# Tuning a nanobody against a Francisella philomiragia protein

The target was a 25-like lysozyme family protein from Francisella philomiragia.

Target sequence: MAYDRETGKQINDYIANIKQQITEILQTPKTTRLKNRKYGCELYKLIDKPINEQLKREVVRIVYEAIVEQLSQVKVLQVLVEVEFGKLVIHIEFEVNNQIDNTDVAIGNIYG

Starting nanobody, numbered sequentially along the chain: EVQLVESGGGLVQAGGSLRLSCVASGITDDFYVLAWYRQPPGNERDWVATISPKGSNYADSVKGRFTVSRDNAKNTLYLQMNSLEPEDTATYYCWDLALQIWGQGTLVTVSS

Folding the sequences together gives this model.
């Protein structure tokens, strides 16, 4: 039952790596990696669309599918989309190894 | 306006089956990402399953017993529940990952 400090550090490093991978996937337009054209997401396809609830639902779908396609160990529990000063801020709640955590990803540079 | 309305709950004996429905009005041409959650009496809501156009994922406690599916023509999400156990007793909710909107829920009671 004792909680190993070294084991706890390894779990936290793993989750931090997952958060970094989520960020990289969402900030990488698909087909920009020549050796892995499936890597990334299709958020760039939304650049000219009006910002409304329909767009937010489409963002959620694109985000969810990109994560589960490329990180099979991650269960996506919730995706919330907010617009702040011309940027999309995407909050992702996920589960990995029976631990729930959250990460925020800002998608400003894809549009500009 | 999007509304989620669950139905199909009831009283069933252990080992039995039920199929729940969630009608998602206001979603016209795409199913985005929809999930089933459940809230056992006196407990917090637990994730059950999620479906998107690319596939479905399940909580470990229901794998092999529950199947989520959808009928795009009817804008309806289904949860087929087989081999029901008393621990499956809960109010079952449909959830849209993008909208933060719950339905009113449908009660499933599994008697031993």
């Amino acid at each position: 039952m004792a909680y190993d400090r070294e084991t706890g550090k390894q779990i936290n490093d793993y989750i931090a790596n997952i958060k970094q991978q989520i960020t990289e996937i969402l900030q990488t337009p698909k087909t920009t990696r020549l050796k892995n054209r499936k890597y990334g997401c299709e958020l760039y396809k939304l650049i000219d669309k009006p910002i409304n609830e329909q767009l937010k639902r489409e963002v959620v779908r694109i985000v969810y599918e990109a994560i589960v396609e490329q990180l099979s160990q991650v269960k996506v529990l919730q995706v919330l989309v907010e617009v702040e000063f011309g940027k999309l801020v995407i909050h992702i709640e996920f589960e990995v190894n029976n631990q729930i955590d959250n990460t925020d990803v800002a998608i400003g540079n894809i549009y500009g | 306006e999007v509304q989620l309305v669950e139905s199909g709950g009831g009283l069933v004996q252990a080992g039995g089956s039920l199929r729940l429905s969630c009608v998602a009005s206001g979603i016209t041409d795409d199913f985005y990402v929809l999930a089933w959650y459940r809230q056992p009496p006196g407990n917090e809501r637990d994730w059950v399953a999620t479906i998107s156009p690319k596939g479905s994922n399940y909580a470990d406690s229901v794998k092999g017993r529950f199947t989520v599916s959808r009928d795009n023509a009817k804008n309806t999400l289904y949860l087929q529940m087989n081999s029901l156990e008393p621990e499956d007793t809960a109010t079952y909710y449909c959830w849209d990952l993008a909208l933060q909107i719950w339905g009113q829920g449908t009660l499933v009671t599994v008697s031993s």

All structures and binding outcomes here were predicted from models of the complex, not measured.

## CDR1, CDR2 and the target helix

The first trial combined Y32S and V33L in CDR1. Tyr32 had rested against the target's Arg61, and Val33 against its Arg61 and Tyr64. The modelled interaction got much weaker, and no reliable pose emerged. Either losing the ring or enlarging its neighbor could have disturbed the fit.

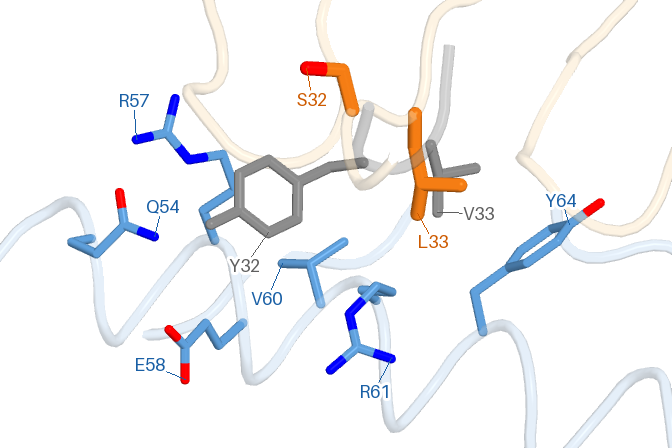
Y32S and V33L near target Arg57, Arg61 and Tyr64, with old side chains gray, new ones orange and target residues blue. Only one of the repeated predictions is pictured each time, with dashes for its possible hydrogen bonds; the text goes by what most predictions agree on, which may be fewer bonds.

Trial 2 made T50N and K54T in CDR2. Thr50 had packed against target Tyr64, while Lys54 lay against Glu65 and formed a salt bridge with Glu69, close to the like-charged Lys30. The calculation strongly disfavored the pair and gave no dependable pose. Lost packing or lost charge pairing may have been responsible.

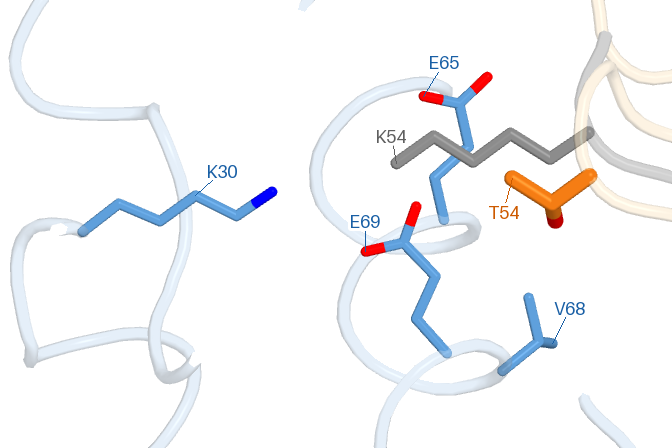
K54T beside target Lys30, Glu65, Val68 and Glu69.

Trial 3 tested V33S alone, replacing the valine that met target Arg61 and Tyr64. It was predicted to destabilize the complex greatly, again leaving the pose uncertain. A small, polar serine probably could not replace valine's nonpolar packing against the helix.

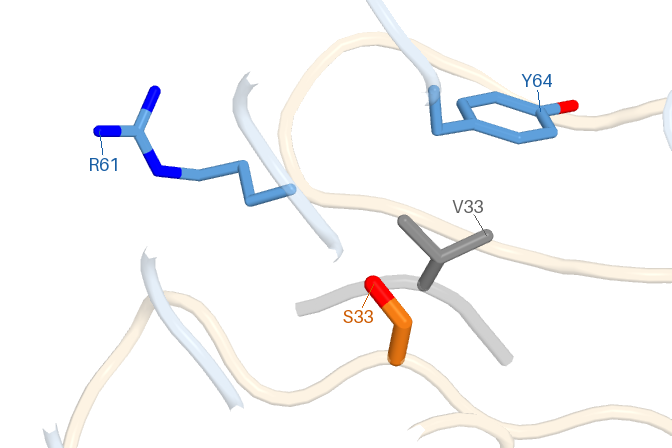
V33S with target Arg61 and Tyr64.

## CDR3, CDR1 and the target's strand and helix

In trial 4, L97W replaced a CDR3 leucine that leaned on Gln78 in a target strand. The variant was inferior by the score and had no trustworthy pose. Tryptophan's broad, rigid ring may have been hard to accommodate beside the strand.

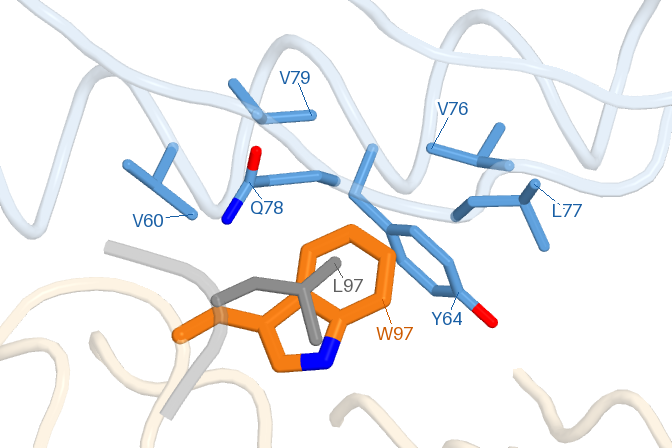
L97W near target Val60, Tyr64, Gln78 and Val79.

Trial 5 introduced F31L where the phenylalanine had only grazed target Arg61. The modelled interaction was essentially unchanged. Leu31 packed against target Glu58 and Arg61, and binder Gln100 gained a hydrogen bond to Gln78, but Leu97 lost its contact there. These shifts may have cancelled out, and the starting design remained the parent sequence.

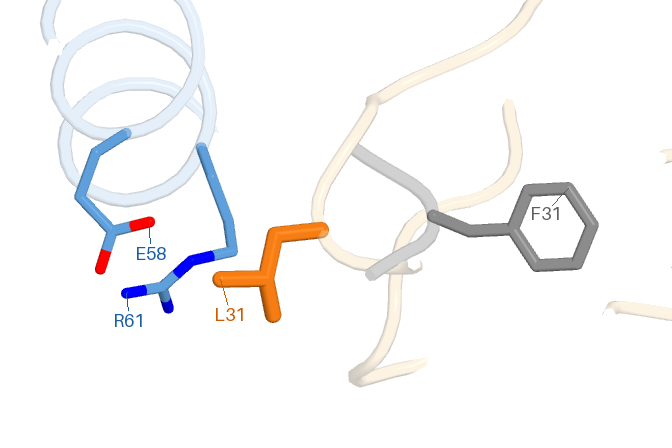
F31L next to target Glu58 and Arg61.

Trial 6 paired Y32L with L97S, changing the residues that had touched target Arg61 and Gln78, respectively. The calculation favored the pair, and it became the parent sequence. Leu32 only brushed target Arg57, but Ser97 hydrogen-bonded to the backbone of Val79, and binder Trp95 gained a hydrogen bond to Gln78. A strand's exposed backbone offers partners for a small hydroxyl group, which may explain the gain, although neither mutation was tested alone.

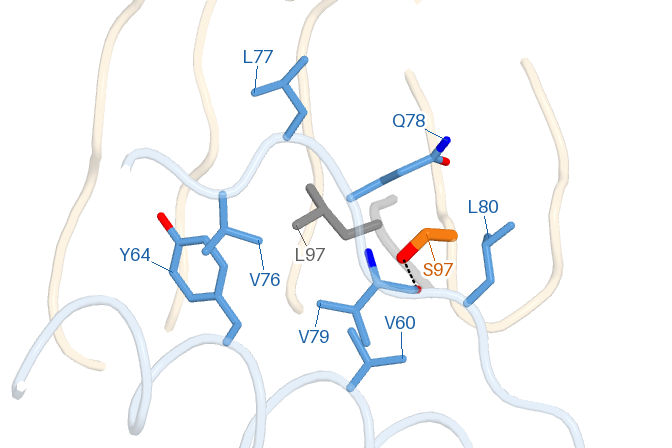
L97S along target Leu77, Gln78, Val79 and Leu80.

Trial 7 made Q100R, at a CDR3 glutamine that lay against target Leu80. The modelled interaction got stronger, and the mutation was carried forward. Arg100 kept the Leu80 contact and added a salt bridge to Glu82. Arginine likely suited the spot because its long stem could cover the leucine while its charged tip reached the acid. Elsewhere, binder Leu32 settled against Glu58 and Arg61, and Thr50 bonded to the Leu77 backbone.

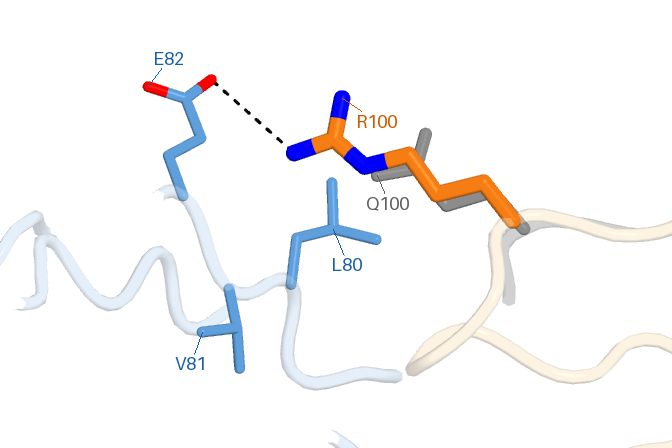
Q100R with target Leu80, Val81 and Glu82.

## The CDR2 turn and CDR3

Trial 8 combined G55Y and L99V. Gly55 had made no lasting contact, and Leu99 packed against target Glu53. Together they were predicted to stabilize the complex, and both entered the parent sequence.

Val99 stayed on Glu53, while Tyr55 spread over target Glu65, Val68 and Glu69. The backbones of binder Thr50 and Asn57 gained hydrogen bonds to Tyr64, as did that of Phe31 to target Arg57. Binder Lys54 lost its salt bridge, and Ala98 lost some packing. Covering more of the helix plausibly helped, but the two mutations' contributions could not be separated.

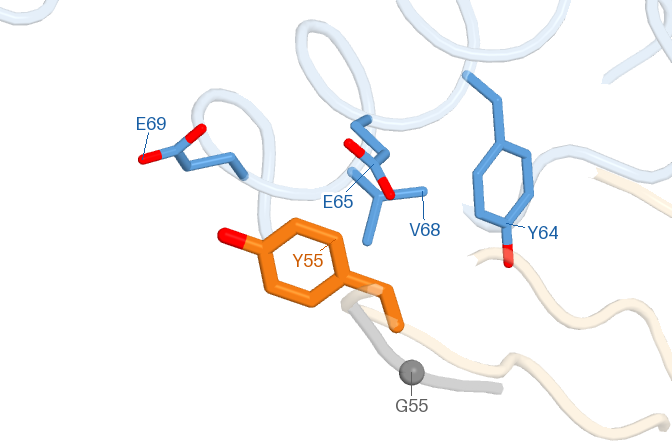
G55Y near target Tyr64, Glu65, Val68 and Glu69.

Trial 9 made S52T and S97N. Ser52 had touched target Tyr64 and hydrogen-bonded to Glu65, while Ser97 bonded to the Val79 backbone. The result was far inferior by the score. Both replacements kept those contacts, and Asn97 added packing on Gln78 and Val79. However, binder Phe31 and Thr50 lost their hydrogen bonds, although Tyr37 gained one to target Leu77. The larger side chains may have shifted the nanobody, but the contacts did not clearly explain so large a drop.

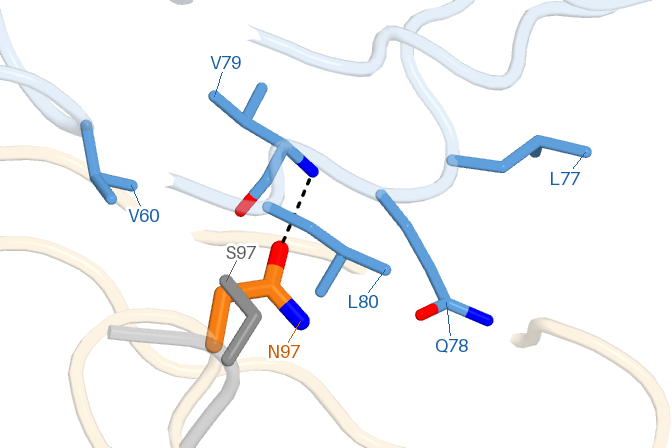
S97N beside target Val60, Gln78 and Val79.

## The rim of the interface

Trial 10 tried T28S in CDR1, where the threonine's backbone had hydrogen-bonded to target Glu53. The calculation was indifferent, so the parent sequence stayed. Ser28 only skimmed Glu53, suggesting that this peripheral bond contributed little.

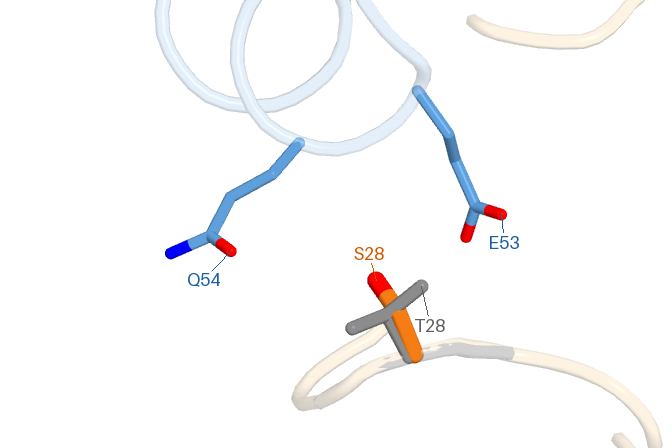
T28S near target Glu53 and Gln54.

Trial 11 changed that same threonine with T28P and added S56W, at a serine in slight contact with target Tyr64. Predicted stability was about the same. Pro28 grazed target Gln54, Trp56 hardly reached Tyr64, and binder Ile27 came to rest on Arg57. Tolerance of such different side chains suggested that both positions lay outside the closely fitted core.

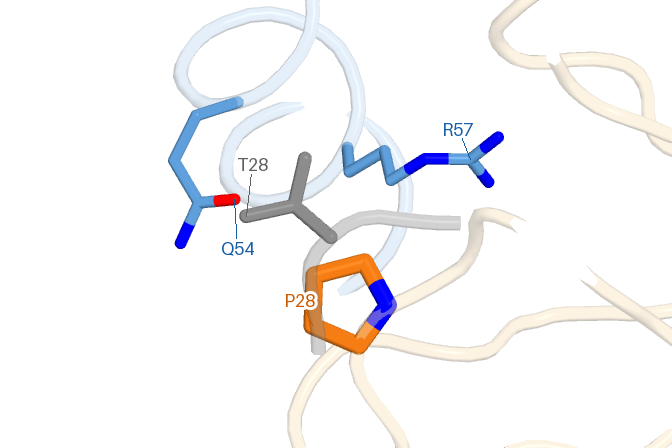
T28P near target Gln54 and Arg57, with the old binder overlaid on the new pose.

Trial 12 brought together D30T and Y55N. Asp30 had been in marginal contact with target Arg57, and Tyr55 covered Glu65, Val68 and Glu69. The variant was level by the score and was not kept. Thr30 remained marginal, while Asn55 still touched Val68 and Glu69. Binder Thr28 picked up target Gln54, and Phe31 lost its backbone bond. An aromatic ring at position 55 therefore seemed dispensable.

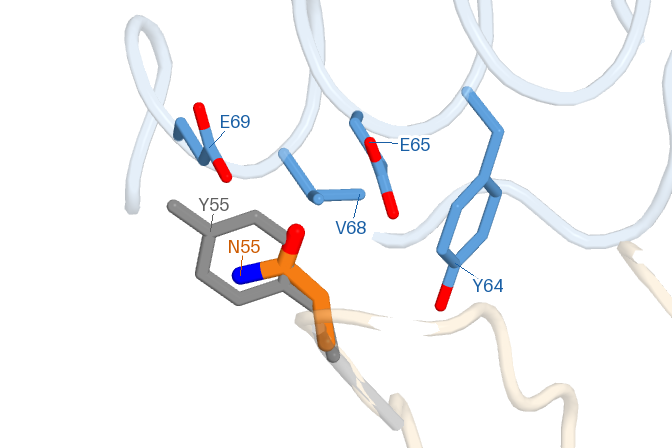
Y55N with target Glu65, Val68 and Glu69.

## Polar contacts across the three loops

Trial 13 combined S52T with R100G. Ser52 had engaged target Tyr64 and Glu65, and Arg100 had engaged Leu80 and Glu82. The modelled interaction weakened sharply. Thr52 preserved the serine's contacts, but Gly100 held none steadily, and the Phe31 and Thr50 hydrogen bonds disappeared. Removing the arginine was a likely cost, though S52T had also featured in trial 9's decline.

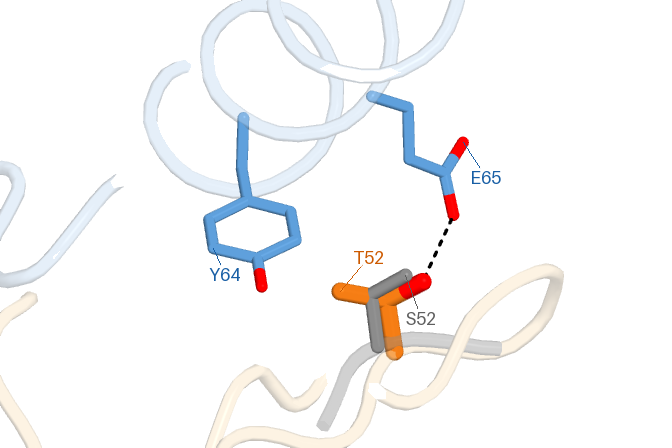
S52T beside target Tyr64 and Glu65.

Trial 14 made P53R and D96W. Binder Pro53 had packed against target Arg61, and Asp96 formed a salt bridge with Arg57. The pair was heavily disfavored by the calculation, with no credible pose. It put a positive charge near one target arginine and removed the acid paired with another, and either could have been damaging.

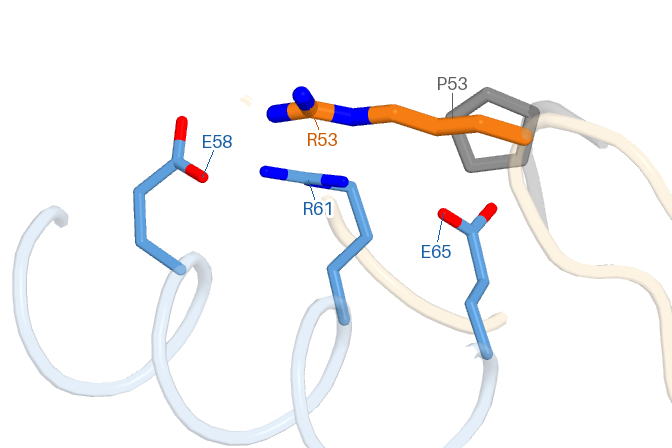
P53R near target Glu58, Arg61 and Glu65, with the variant overlaid on the earlier design's pose.

Trial 15 tested L32K and S97Q. Leu32 had nestled among target Arg57, Glu58 and Arg61, while Ser97 bonded to the Val79 backbone. The modelled interaction held roughly steady, and the parent sequence was retained. Lys32 kept the packing and added a salt bridge to Glu58. Gln97 kept the backbone bond and touched Val60 and Val79. Hydrogen bonds lost from binder Thr50 and Asn57 may have offset these gains. Position 97 evidently could accept a longer, flexible polar side chain in this pairing.

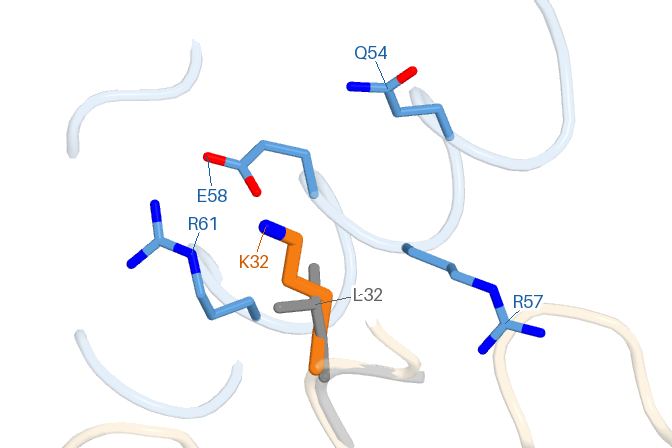
L32K among target Gln54, Arg57, Glu58 and Arg61.

Trial 16 paired Y55R with R100G, replacing the tyrosine on target Glu65, Val68 and Glu69 and the arginine on Leu80 and Glu82. It was predicted to destabilize the complex severely. Arg55 touched Val68 and Glu69 without forming a salt bridge, Gly100 had no stable partner, and the Phe31 and Thr50 bonds were again lost. Two large declines involving R100G, alongside the gain from Q100R alone, pointed to the arginine's importance.

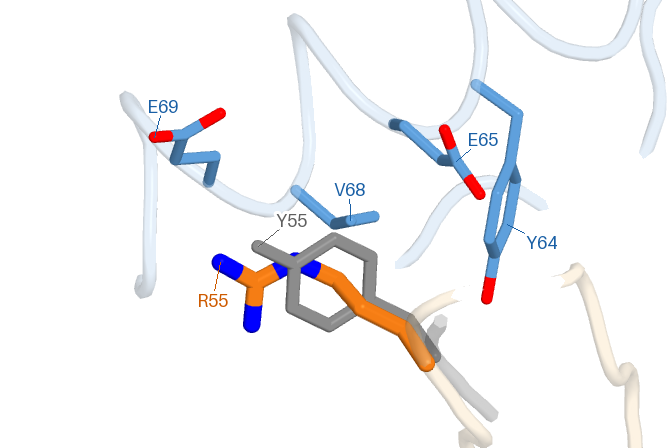
Y55R near target Glu65, Val68 and Glu69.

Trial 17 made K54N and W95Q. Binder Lys54 had packed on target Glu65 and bonded to it through its own backbone, while Trp95 hydrogen-bonded to Gln78. The variant was markedly inferior by the score. Asn54 kept those contacts and added another hydrogen bond, but Gln95 scarcely reached Gln78, and the Phe31 and Thr50 bonds vanished. Losing tryptophan's bond and bulk was one plausible cause. Losing a positive charge beside the acidic helix was another.

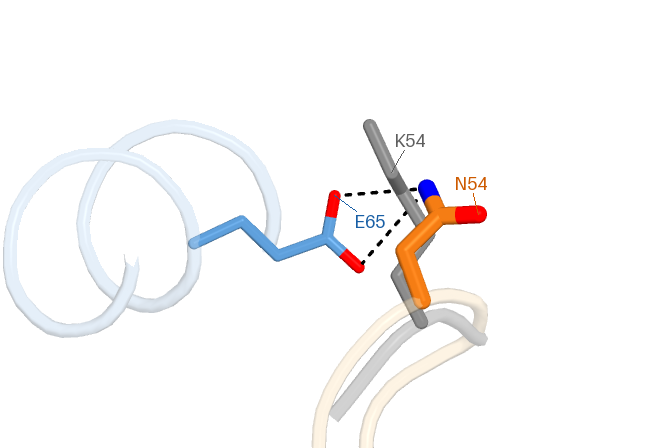
K54N with target Glu65.

## The whole interface

The best design overall came from trial 8 and carried Y32L, G55Y, L97S, L99V and Q100R. It was far superior to the starting nanobody by the score, and its interface was predicted with confidence.

Final sequence: EVQLVESGGGLVQAGGSLRLSCVASGITDDFLVLAWYRQPPGNERDWVATISPKYSNYADSVKGRFTVSRDNAKNTLYLQMNSLEPEDTATYYCWDSAVRIWGQGTLVTVSS

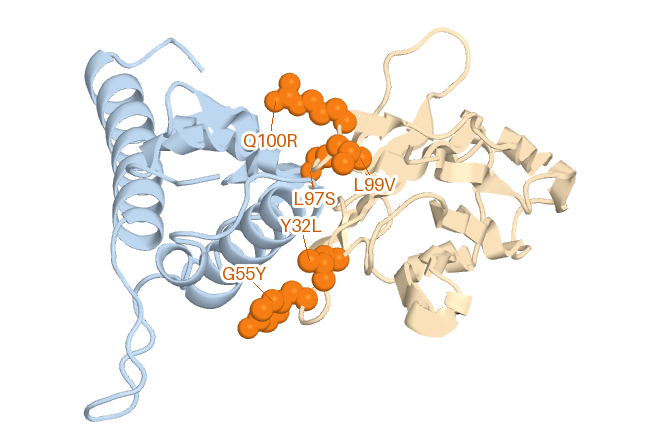
The final complex, with the target pale blue, the binder pale orange and side chains that differ from the start as orange spheres.

The predictions favored a binder that spanned the target's helix and adjoining strand. On the helix, they favored nonpolar packing around Arg61 from binder Val33 and Pro53, with leucine or lysine at position 32. Binder Thr50, Ser52 and Asn57 supplied hydrogen bonds around Tyr64 and Glu65, and tyrosine or asparagine at 55 covered Val68 and Glu69. Binder Asp96 provided an acid for target Arg57.

Along the strand, the clearest preference was for arginine at binder position 100, lying over Leu80 and pairing with Glu82. A polar residue at 97, serine or glutamine, could bond to the Val79 backbone. Binder Trp95 held Gln78, while framework Trp47 and Asp60 engaged Lys75.

The calculations argued most directly against serine at binder position 33 and tryptophan at 97. Glycine at 100, threonine at 52 and replacements of Thr50, Pro53, Lys54, Trp95 or Asp96 also fared poorly, though only in paired mutations. Rim positions 28, 30, 31 and 56 tolerated the changes tried, with no predicted gain.